Student: The target is a carrier domain-containing protein from Nostocales.

Target sequence: MLEMKREEVVKIIKKAFAEVGDKSNINLPKKLDEETRILGGNSPFDSMHVVNIIVLIEDYIADTFNLNITLANEHTMSQGKSPFLSIRTLTDYIVGNLI

Starting nanobody: EVQLLESGGGEVQPGGSLRLSCAASGFSIVLYAMSWYRQAPGKQREWVSTIDLFGDTKYAESVKGRFTISRDNAKNTLYLQMSSLRAEDTAVYYCAAQSLLRPGRRRLVKPGPIYWGQGTLVTVKP

Backbone model:
């Protein structure tokens, strides 16, 4: 149950990542994995791209888990950038705190 | 009610420093891109600086190296530290907030900030 949810969250994040990359004409790595950076120096995205990724993730989680979450909220943002650094950290945050 | 209230303006000598504050109420600034704008007499309002949701900062070329934007999320307050002030910095300075995230599944397209303060006057003496 939890492992299936985690795998689905990873898929959702990868889907949002690829969609923003495509819409923004950004060359993404061919292979996305949990070490792929979302926010920070080695990420292909600027802050506005990351905001768009967040919005898509919220939409896809609502569709997949029938659950309306707000990923960028006061609690999440009080932790600084750490939830948003990579696919792994964001997956772990969502699974551990939001679903 | 949403309110942005600027303070810290005043008269200063050329080369001097001022710190502007903007106290927000009715919403949490941590969820917004927060900006300073200014309007000199007889001129259009111009963008000065922005600090985004993640704490990253951007500055207009005319103020880079002299102004520093910052925020204190616990106090729900935005700041602008101004140094090396010049006559051309004389203006009314406005605090502004722009949400980069949409509420729910509907995207609202709004040009620029959605909340504005009343302004605080900065005068750099001749």

Tutor: All structures and binding outcomes here are computed predictions, untested by experiment.

Student: What happens when the nanobody gets Q98→R and I114→T?

Tutor: This mutant is predicted to weaken binding. Neither of these CDR3 residues has a steady contact with the target in the starting design, yet the mutant cannot be placed on the target with confidence. The contacts don't explain the loss.

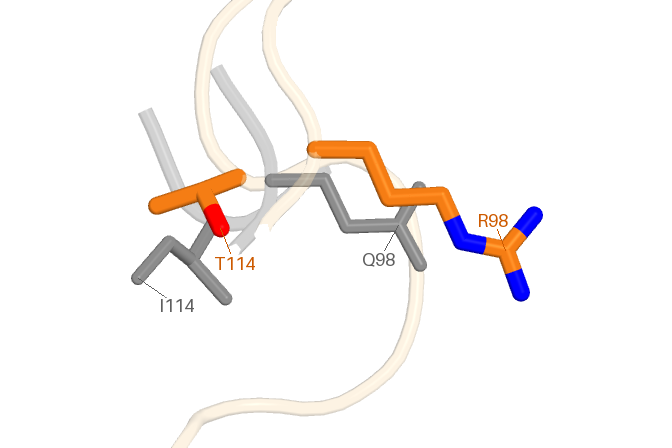
Q98→R and I114→T, with old side chains gray and new ones orange; target residues, blue in close-ups, are too distant to be drawn here. Throughout, dashed lines are the polar contacts of just the one model drawn; the discussion ignores those that don't recur across predictions.

Student: What about V30→R, L31→N and L101→M?

Tutor: Predicted affinity is lower. In CDR1, V30 rests against the target's E74 and M77, and L31 against its N73 and E74, while L101 in CDR3 meets target V51. The mutant has no reliable pose. Making two nonpolar residues polar may spoil their packing, though the three effects can't be separated.

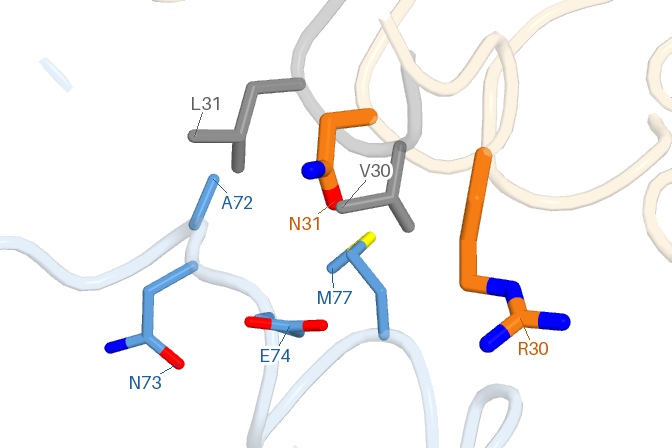
L31→N and V30→R beside target A72, N73, E74 and M77.

Student: And F54→N with L100→I?

Tutor: The pair is predicted to be harmful, and leaves the binding position uncertain. The binder's F54, in CDR2, sits among target L39, S47, V50, I54, M77, K81 and F84, while L100 in CDR3 touches target V51. A small, polar asparagine probably cannot replace an aromatic ring in that largely hydrophobic pocket.

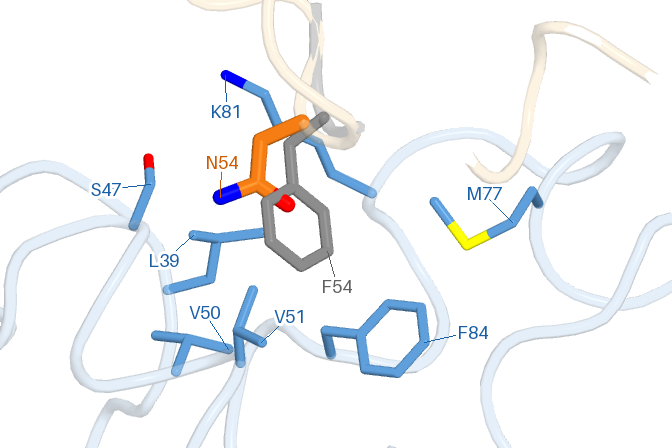
F54→N laid onto the earlier pose, among target L39, V50, M77 and F84.

Student: How do S28→F and R105→H fare?

Tutor: They are inferior by the score, with no dependable pose. Originally, S28 in CDR1 hydrogen-bonds to target E74, and R105 in CDR3 forms salt bridges with target D59 and D63. Phenylalanine lacks the hydroxyl, and histidine is shorter than arginine and mostly neutral, so either mutation could matter.

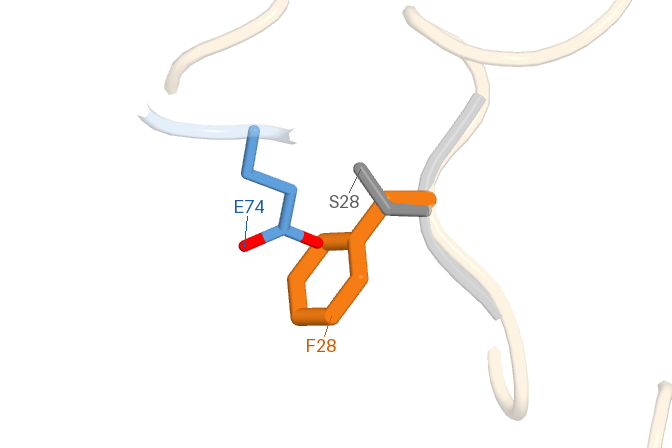
S28→F laid onto the earlier pose, beside target E74.

Student: What do L53→I, F54→N and G104→S do?

Tutor: They are predicted to weaken binding. L53 in CDR2 leans on target M77, and G104 in CDR3 only grazes target D59. The new contacts can't be established. This mutant shares F54→N with an earlier one, which casts suspicion on losing the ring without isolating it.

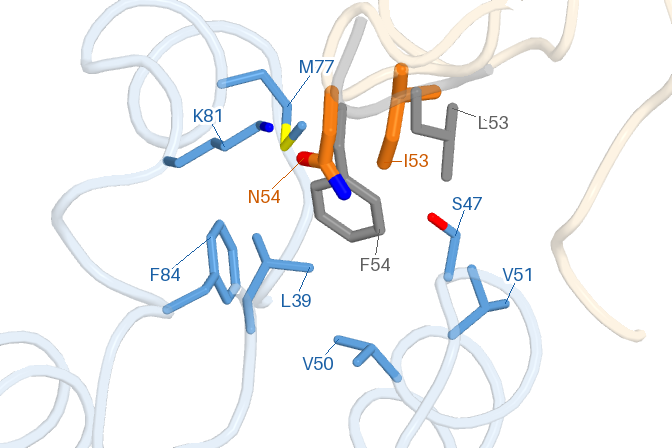
F54→N and L53→I laid onto the earlier pose, near target V50, V51, M77 and F84.

Student: Suppose the mutations are F54→L, R102→L and R105→N?

Tutor: Predicted affinity drops, and no clear arrangement emerges. Leucine keeps binder position 54 hydrophobic but offers less surface. Meanwhile, CDR3 gives up both arginines that pair with target D59, one of which also reaches D63. That acidic patch is plausibly left short of partners.

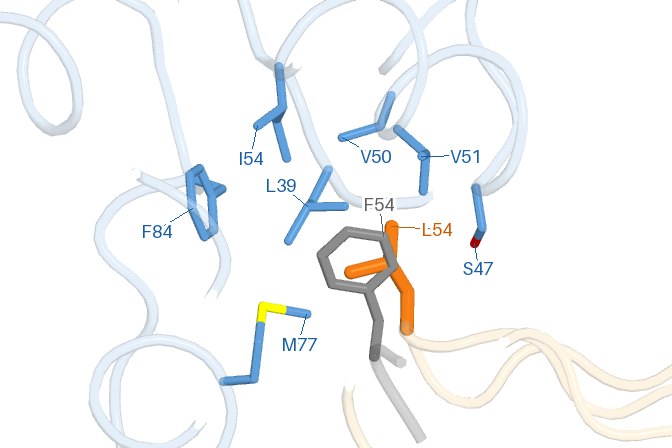
F54→L among target L39, V50, I54, M77 and F84.

Student: And L53→D, F54→H and R102→K?

Tutor: This mutant is inferior by the score, and its placement is unresolved. Lysine preserves the charge that R102 offers target D59, though with a different shape. The CDR2 mutations put an acid and a polar ring where nonpolar side chains cover target M77, and burying such groups is likely to be costly.

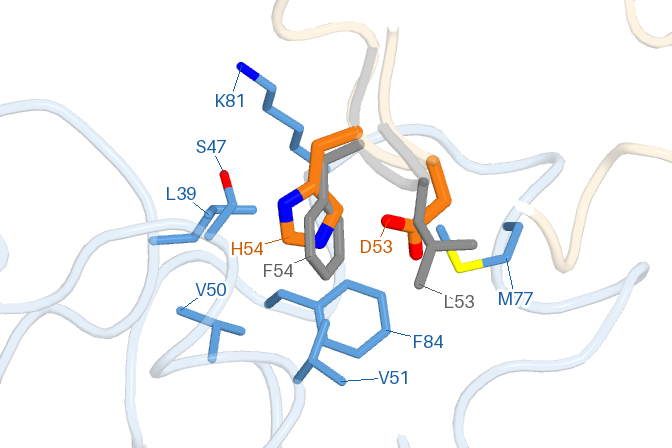
F54→H and L53→D laid onto the earlier pose, near target V50, V51, M77 and F84.

Student: What comes of D52→N, L100→I and L101→M?

Tutor: Together they are predicted to be harmful. D52 in CDR2 hydrogen-bonds to target S47, and both binder leucines touch target V51. The replacements are conservative, yet give no trustworthy pose. Exact charge or shape may matter here, but the contacts don't say which.

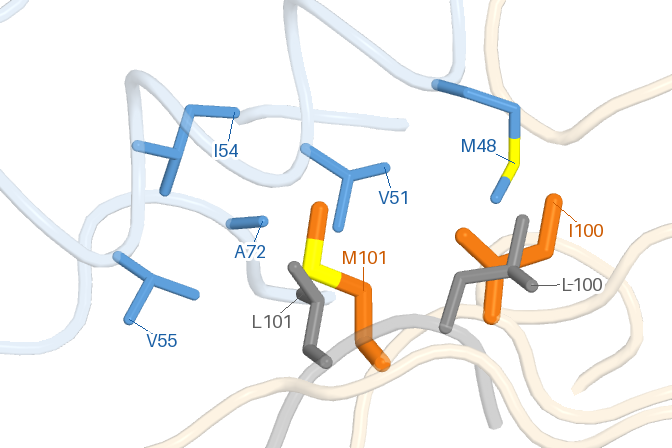
L101→M and L100→I near target M48, V51, I54 and V55.

Student: How about D52→L with L100→K?

Tutor: Predicted affinity is lower, again without a settled pose. Leucine's side chain cannot hydrogen-bond to target S47, and lysine brings a charge to a position that meets the target's nonpolar V51. Either mismatch could be responsible.

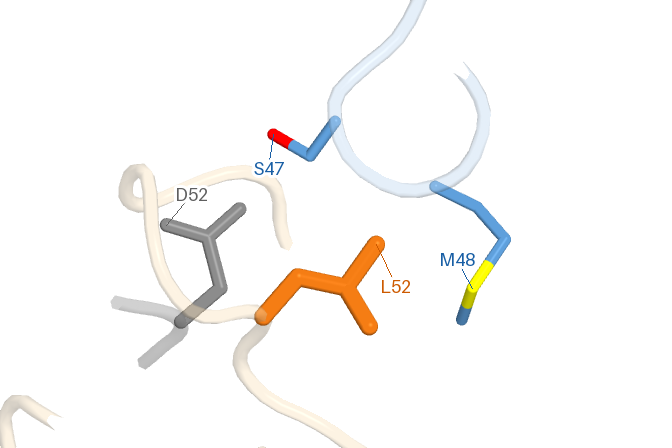
D52→L beside target S47 and M48.

Student: What about L53→I, P103→L and I114→T?

Tutor: These are predicted to weaken binding, and the mutant's contacts are uncertain. Of the original residues, only L53 steadily touches the target, at M77. Replacing P103 or I114 might alter the shape of CDR3, but the contacts offer no clear explanation.

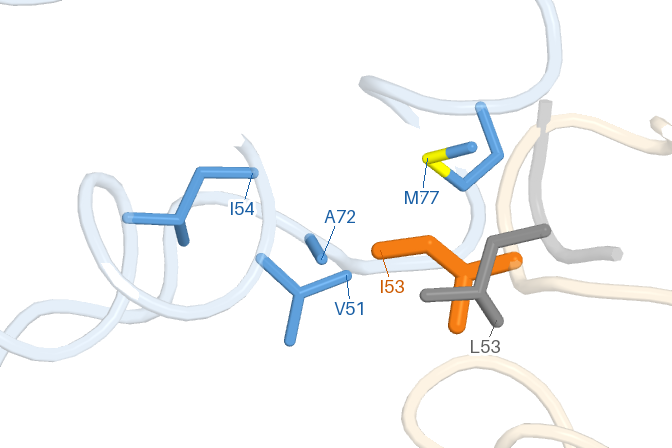
L53→I near target V51, I54, A72 and M77.

Student: And S28→N, D52→V and R105→K?

Tutor: The result is inferior by the score, with no convincing pose. Valine cannot reproduce D52's hydrogen bond to target S47. Asparagine could in principle still bond to target E74, and lysine pair with target D59 or D63, but their geometry may fit less well.

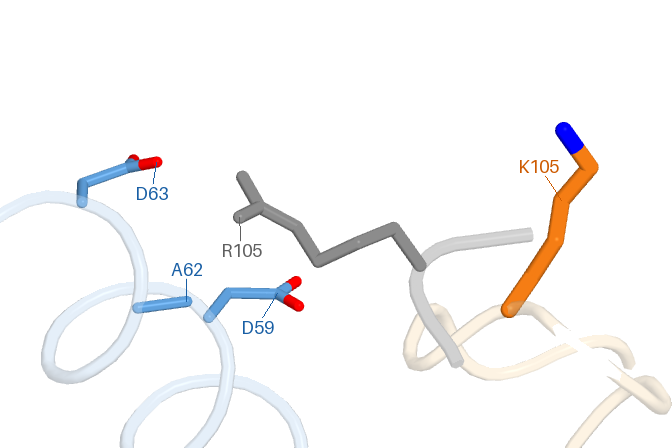
R105→K beside target D59, A62 and D63.

Student: What happens with F54→Y and R102→V?

Tutor: The combination is predicted to be harmful, so the starting nanobody remains the best design so far. Tyrosine adds a hydroxyl in the target's mostly nonpolar pocket, and valine removes a salt bridge to target D59. With no reliable pose to inspect, both are possible causes.

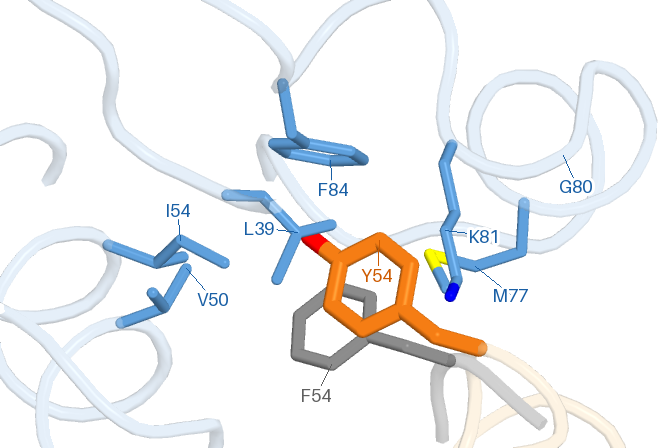
F54→Y laid onto the earlier pose, among target L39, I54, M77, K81 and F84.

Student: How about S28→H with Q98→R?

Tutor: This mutant is predicted to strengthen binding, and becomes the best design so far. H28 lies against target E74 in place of serine's hydrogen bond, while R98, like the glutamine, has no steady target contact.

Elsewhere, the binder's F54, L108 and P111 gain contacts with target V51, K23 and M48, respectively. The binder loses D52's hydrogen bond to S47, D56's salt bridge to K81 and L100's contact with V51. The benefit may come from this wider resettling, and neither mutation can take sole credit.

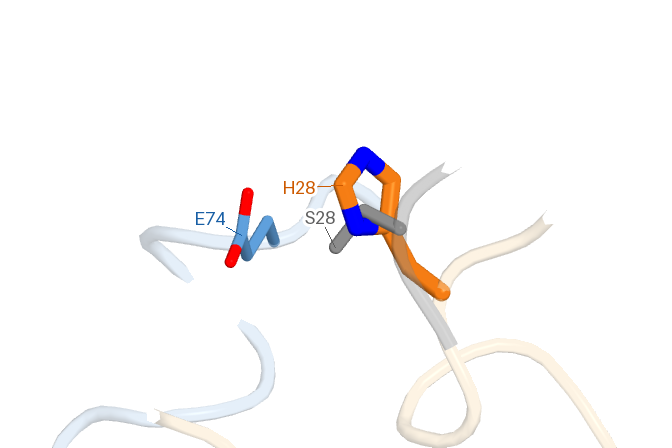
S28→H beside target E74.

Student: With H28 and R98 carried forward, what do L100→N and R107→I do?

Tutor: They lower predicted affinity and are not kept. In the best design so far, L100 rests on target M48, which asparagine only brushes. Position 107 in CDR3 has no steady contact either way. The binder's D52 and D56 regain their polar links, but F54 loses target V51. That suggests nonpolar packing is worth more here than those links.

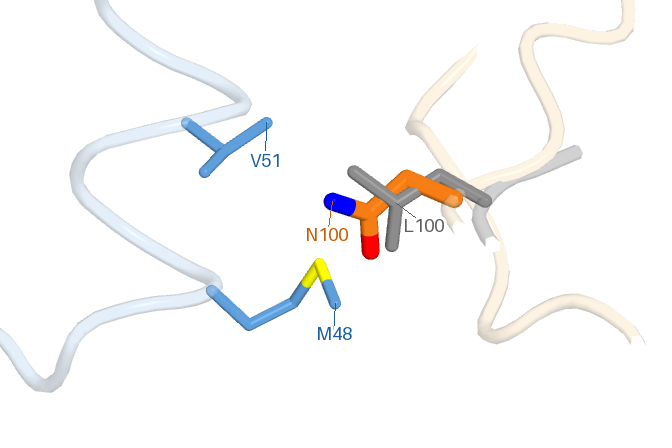
L100→N near target M48 and V51.

Student: And L53→I with L108→F?

Tutor: Predicted affinity is higher, and both mutations are carried forward. The binder's L53 only skims target V51 and M77 at this stage, whereas isoleucine sits against both. In CDR3, F108 keeps leucine's contacts with target K23 and N52 and adds V20, probably through its larger surface. The binder's D52 recovers its hydrogen bond to S47 while losing its packing there, and D56 again pairs with target K81.

L53→I also appears in two inferior mutants, so its companions or the background design seem to matter.

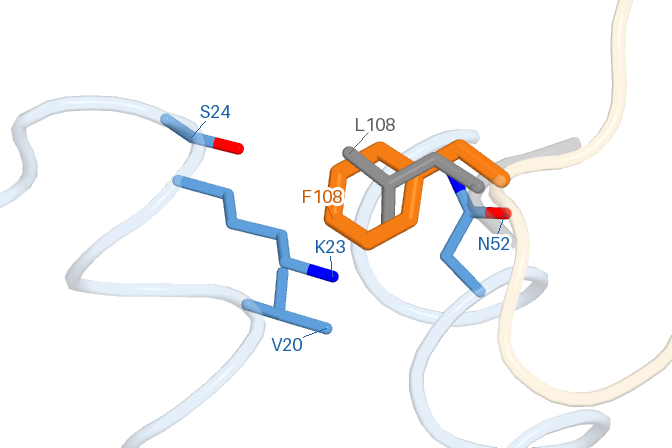
L108→F beside target V20, K23, S24 and N52.

Student: What follows from R102→Y, R106→L and F108→Y?

Tutor: Predicted affinity is far lower, so the best design so far stands. There, R102 forms salt bridges with target E58 and D59, and both touches V55 and hydrogen-bonds to its backbone. R106, also in CDR3, lies along target D59 and Y60, pairs with D63 and bonds to D59 through its own backbone. Neither replacement holds a steady contact, and Y108 loses target V20.

The binder's R105 also lets go of target D59, and I53 of target V51. New contacts from binder L31, L101 and V109 don't make up the difference. The likeliest reading is that CDR3 loses its hold on the acidic patch.

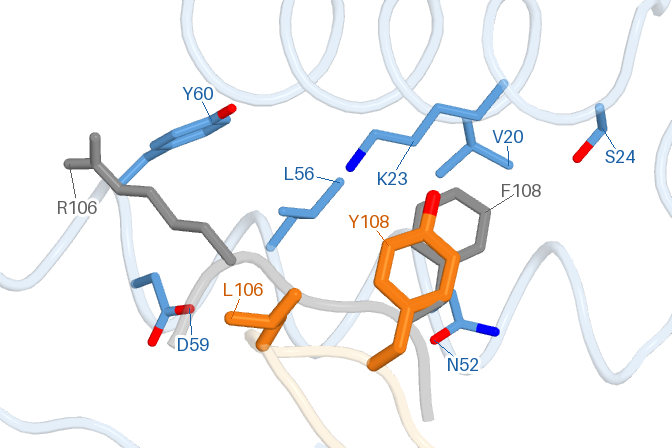
F108→Y and R106→L near target V20, K23, N52, D59 and Y60.

Student: What about V30→A, I53→V and R106→F?

Tutor: This mutant is superior by the score and becomes the best design so far. F106 gives up the salt bridge to target D63, but keeps the backbone hydrogen bond to D59 and lies against D59, Y60 and D63. So position 106 needs no positive charge, at least with R102 and R105 present, and a broad ring may suit that surface.

The smaller residues touch less: A30 only grazes target E74, M77 and S78, and V53 keeps target M77 but loses V51. The binder's framework residue N73 gains a hydrogen bond to target S78, perhaps because the trimming allows a closer approach. No single mutation is isolated.

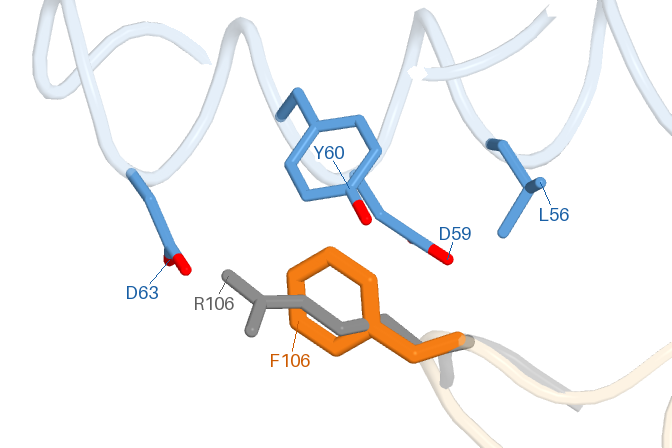
R106→F beside target L56, D59, Y60 and D63.

Student: From there, what do D52→P and R105→A do?

Tutor: They are predicted to be very harmful and are dropped. No credible pose remains. Alanine removes R105's salt bridges to target D59 and D63 and its hydrogen bond to D59's backbone. Proline removes the side chain that bonds to target S47 and may also distort CDR2. Either loss could contribute.

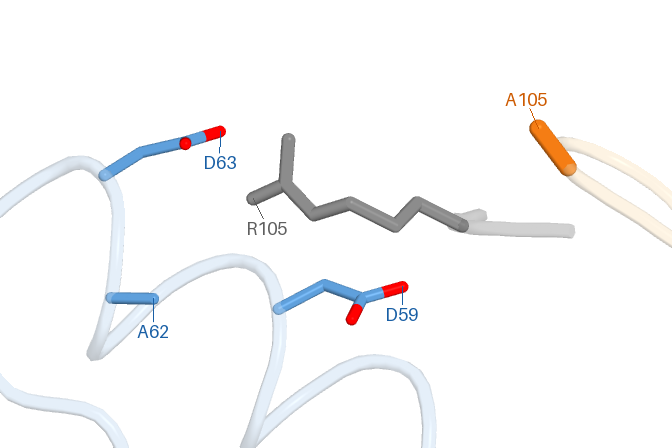
R105→A beside target D59, A62 and D63.

Student: And V53→W with D56→Y?

Tutor: The pair is predicted to be harmless, scoring about the same, and is not adopted. W53 trades valine's contact with target M77 for S47, M48 and V51. Y56 exchanges the salt bridge to target K81 for packing against L39, and the binder's R71 gains a hydrogen bond to the backbone of target M77. Gains and losses appear to cancel.

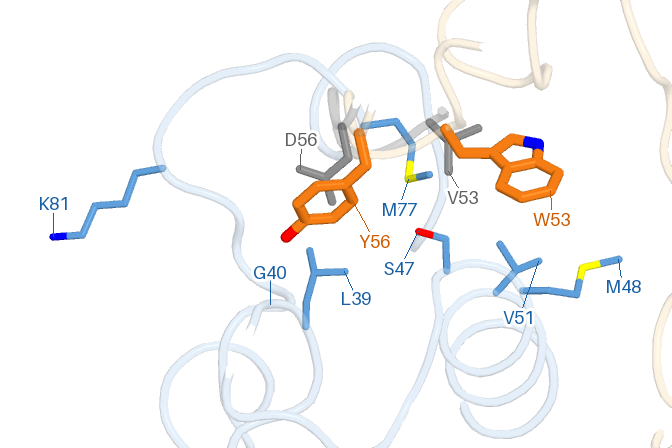
V53→W and D56→Y near target L39, S47, M48, V51, M77 and K81.

Student: Which design is best overall?

Tutor: It is the one carrying S28→H, V30→A, L53→V, Q98→R, R106→F and L108→F. It is far superior to the start by the score, and its interface is predicted with confidence.

Final sequence: EVQLLESGGGEVQPGGSLRLSCAASGFHIALYAMSWYRQAPGKQREWVSTIDVFGDTKYAESVKGRFTISRDNAKNTLYLQMSSLRAEDTAVYYCAARSLLRPGRFRFVKPGPIYWGQGTLVTVKP

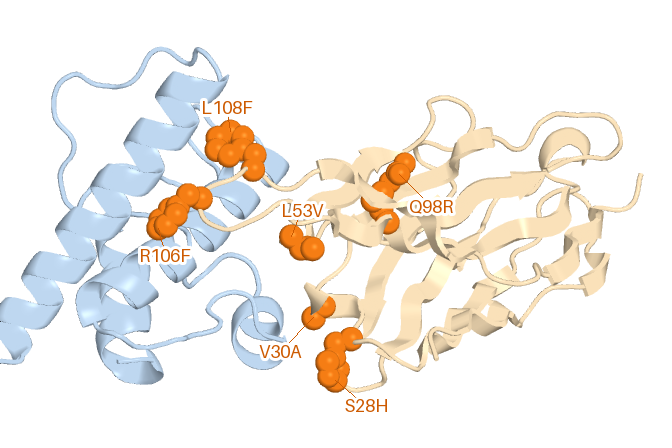
The final complex, with the target pale blue, the binder pale orange and side chains that differ from the start as orange spheres.

Student: What does this target want from a binder?

Tutor: The predictions favor a hydrophobic anchor together with a positively charged one, though every mutant combines mutations, so individual roles are inferred. In CDR2, phenylalanine at 54 fills the pocket lined by target L39, V50, V51, I54, M77 and F84. In CDR3, arginines at 102 and 105 meet the target's acidic E58, D59 and D63.

Around these anchors, the favored binder has phenylalanine at 106 against target Y60, another at 108 against target V20 and K23, and leucine at 100 on target M48. It keeps aspartate at 52 for target S47 and places histidine at 28 by target E74. Binder position 53 accepts nonpolar side chains of several sizes, and the salt bridge from 56 appears replaceable.

The predictions argue against replacing the binder's F54, R102, R105 or D52, since even similar side chains there appear only in inferior mutants, and against polar or charged residues at its positions 53 and 100.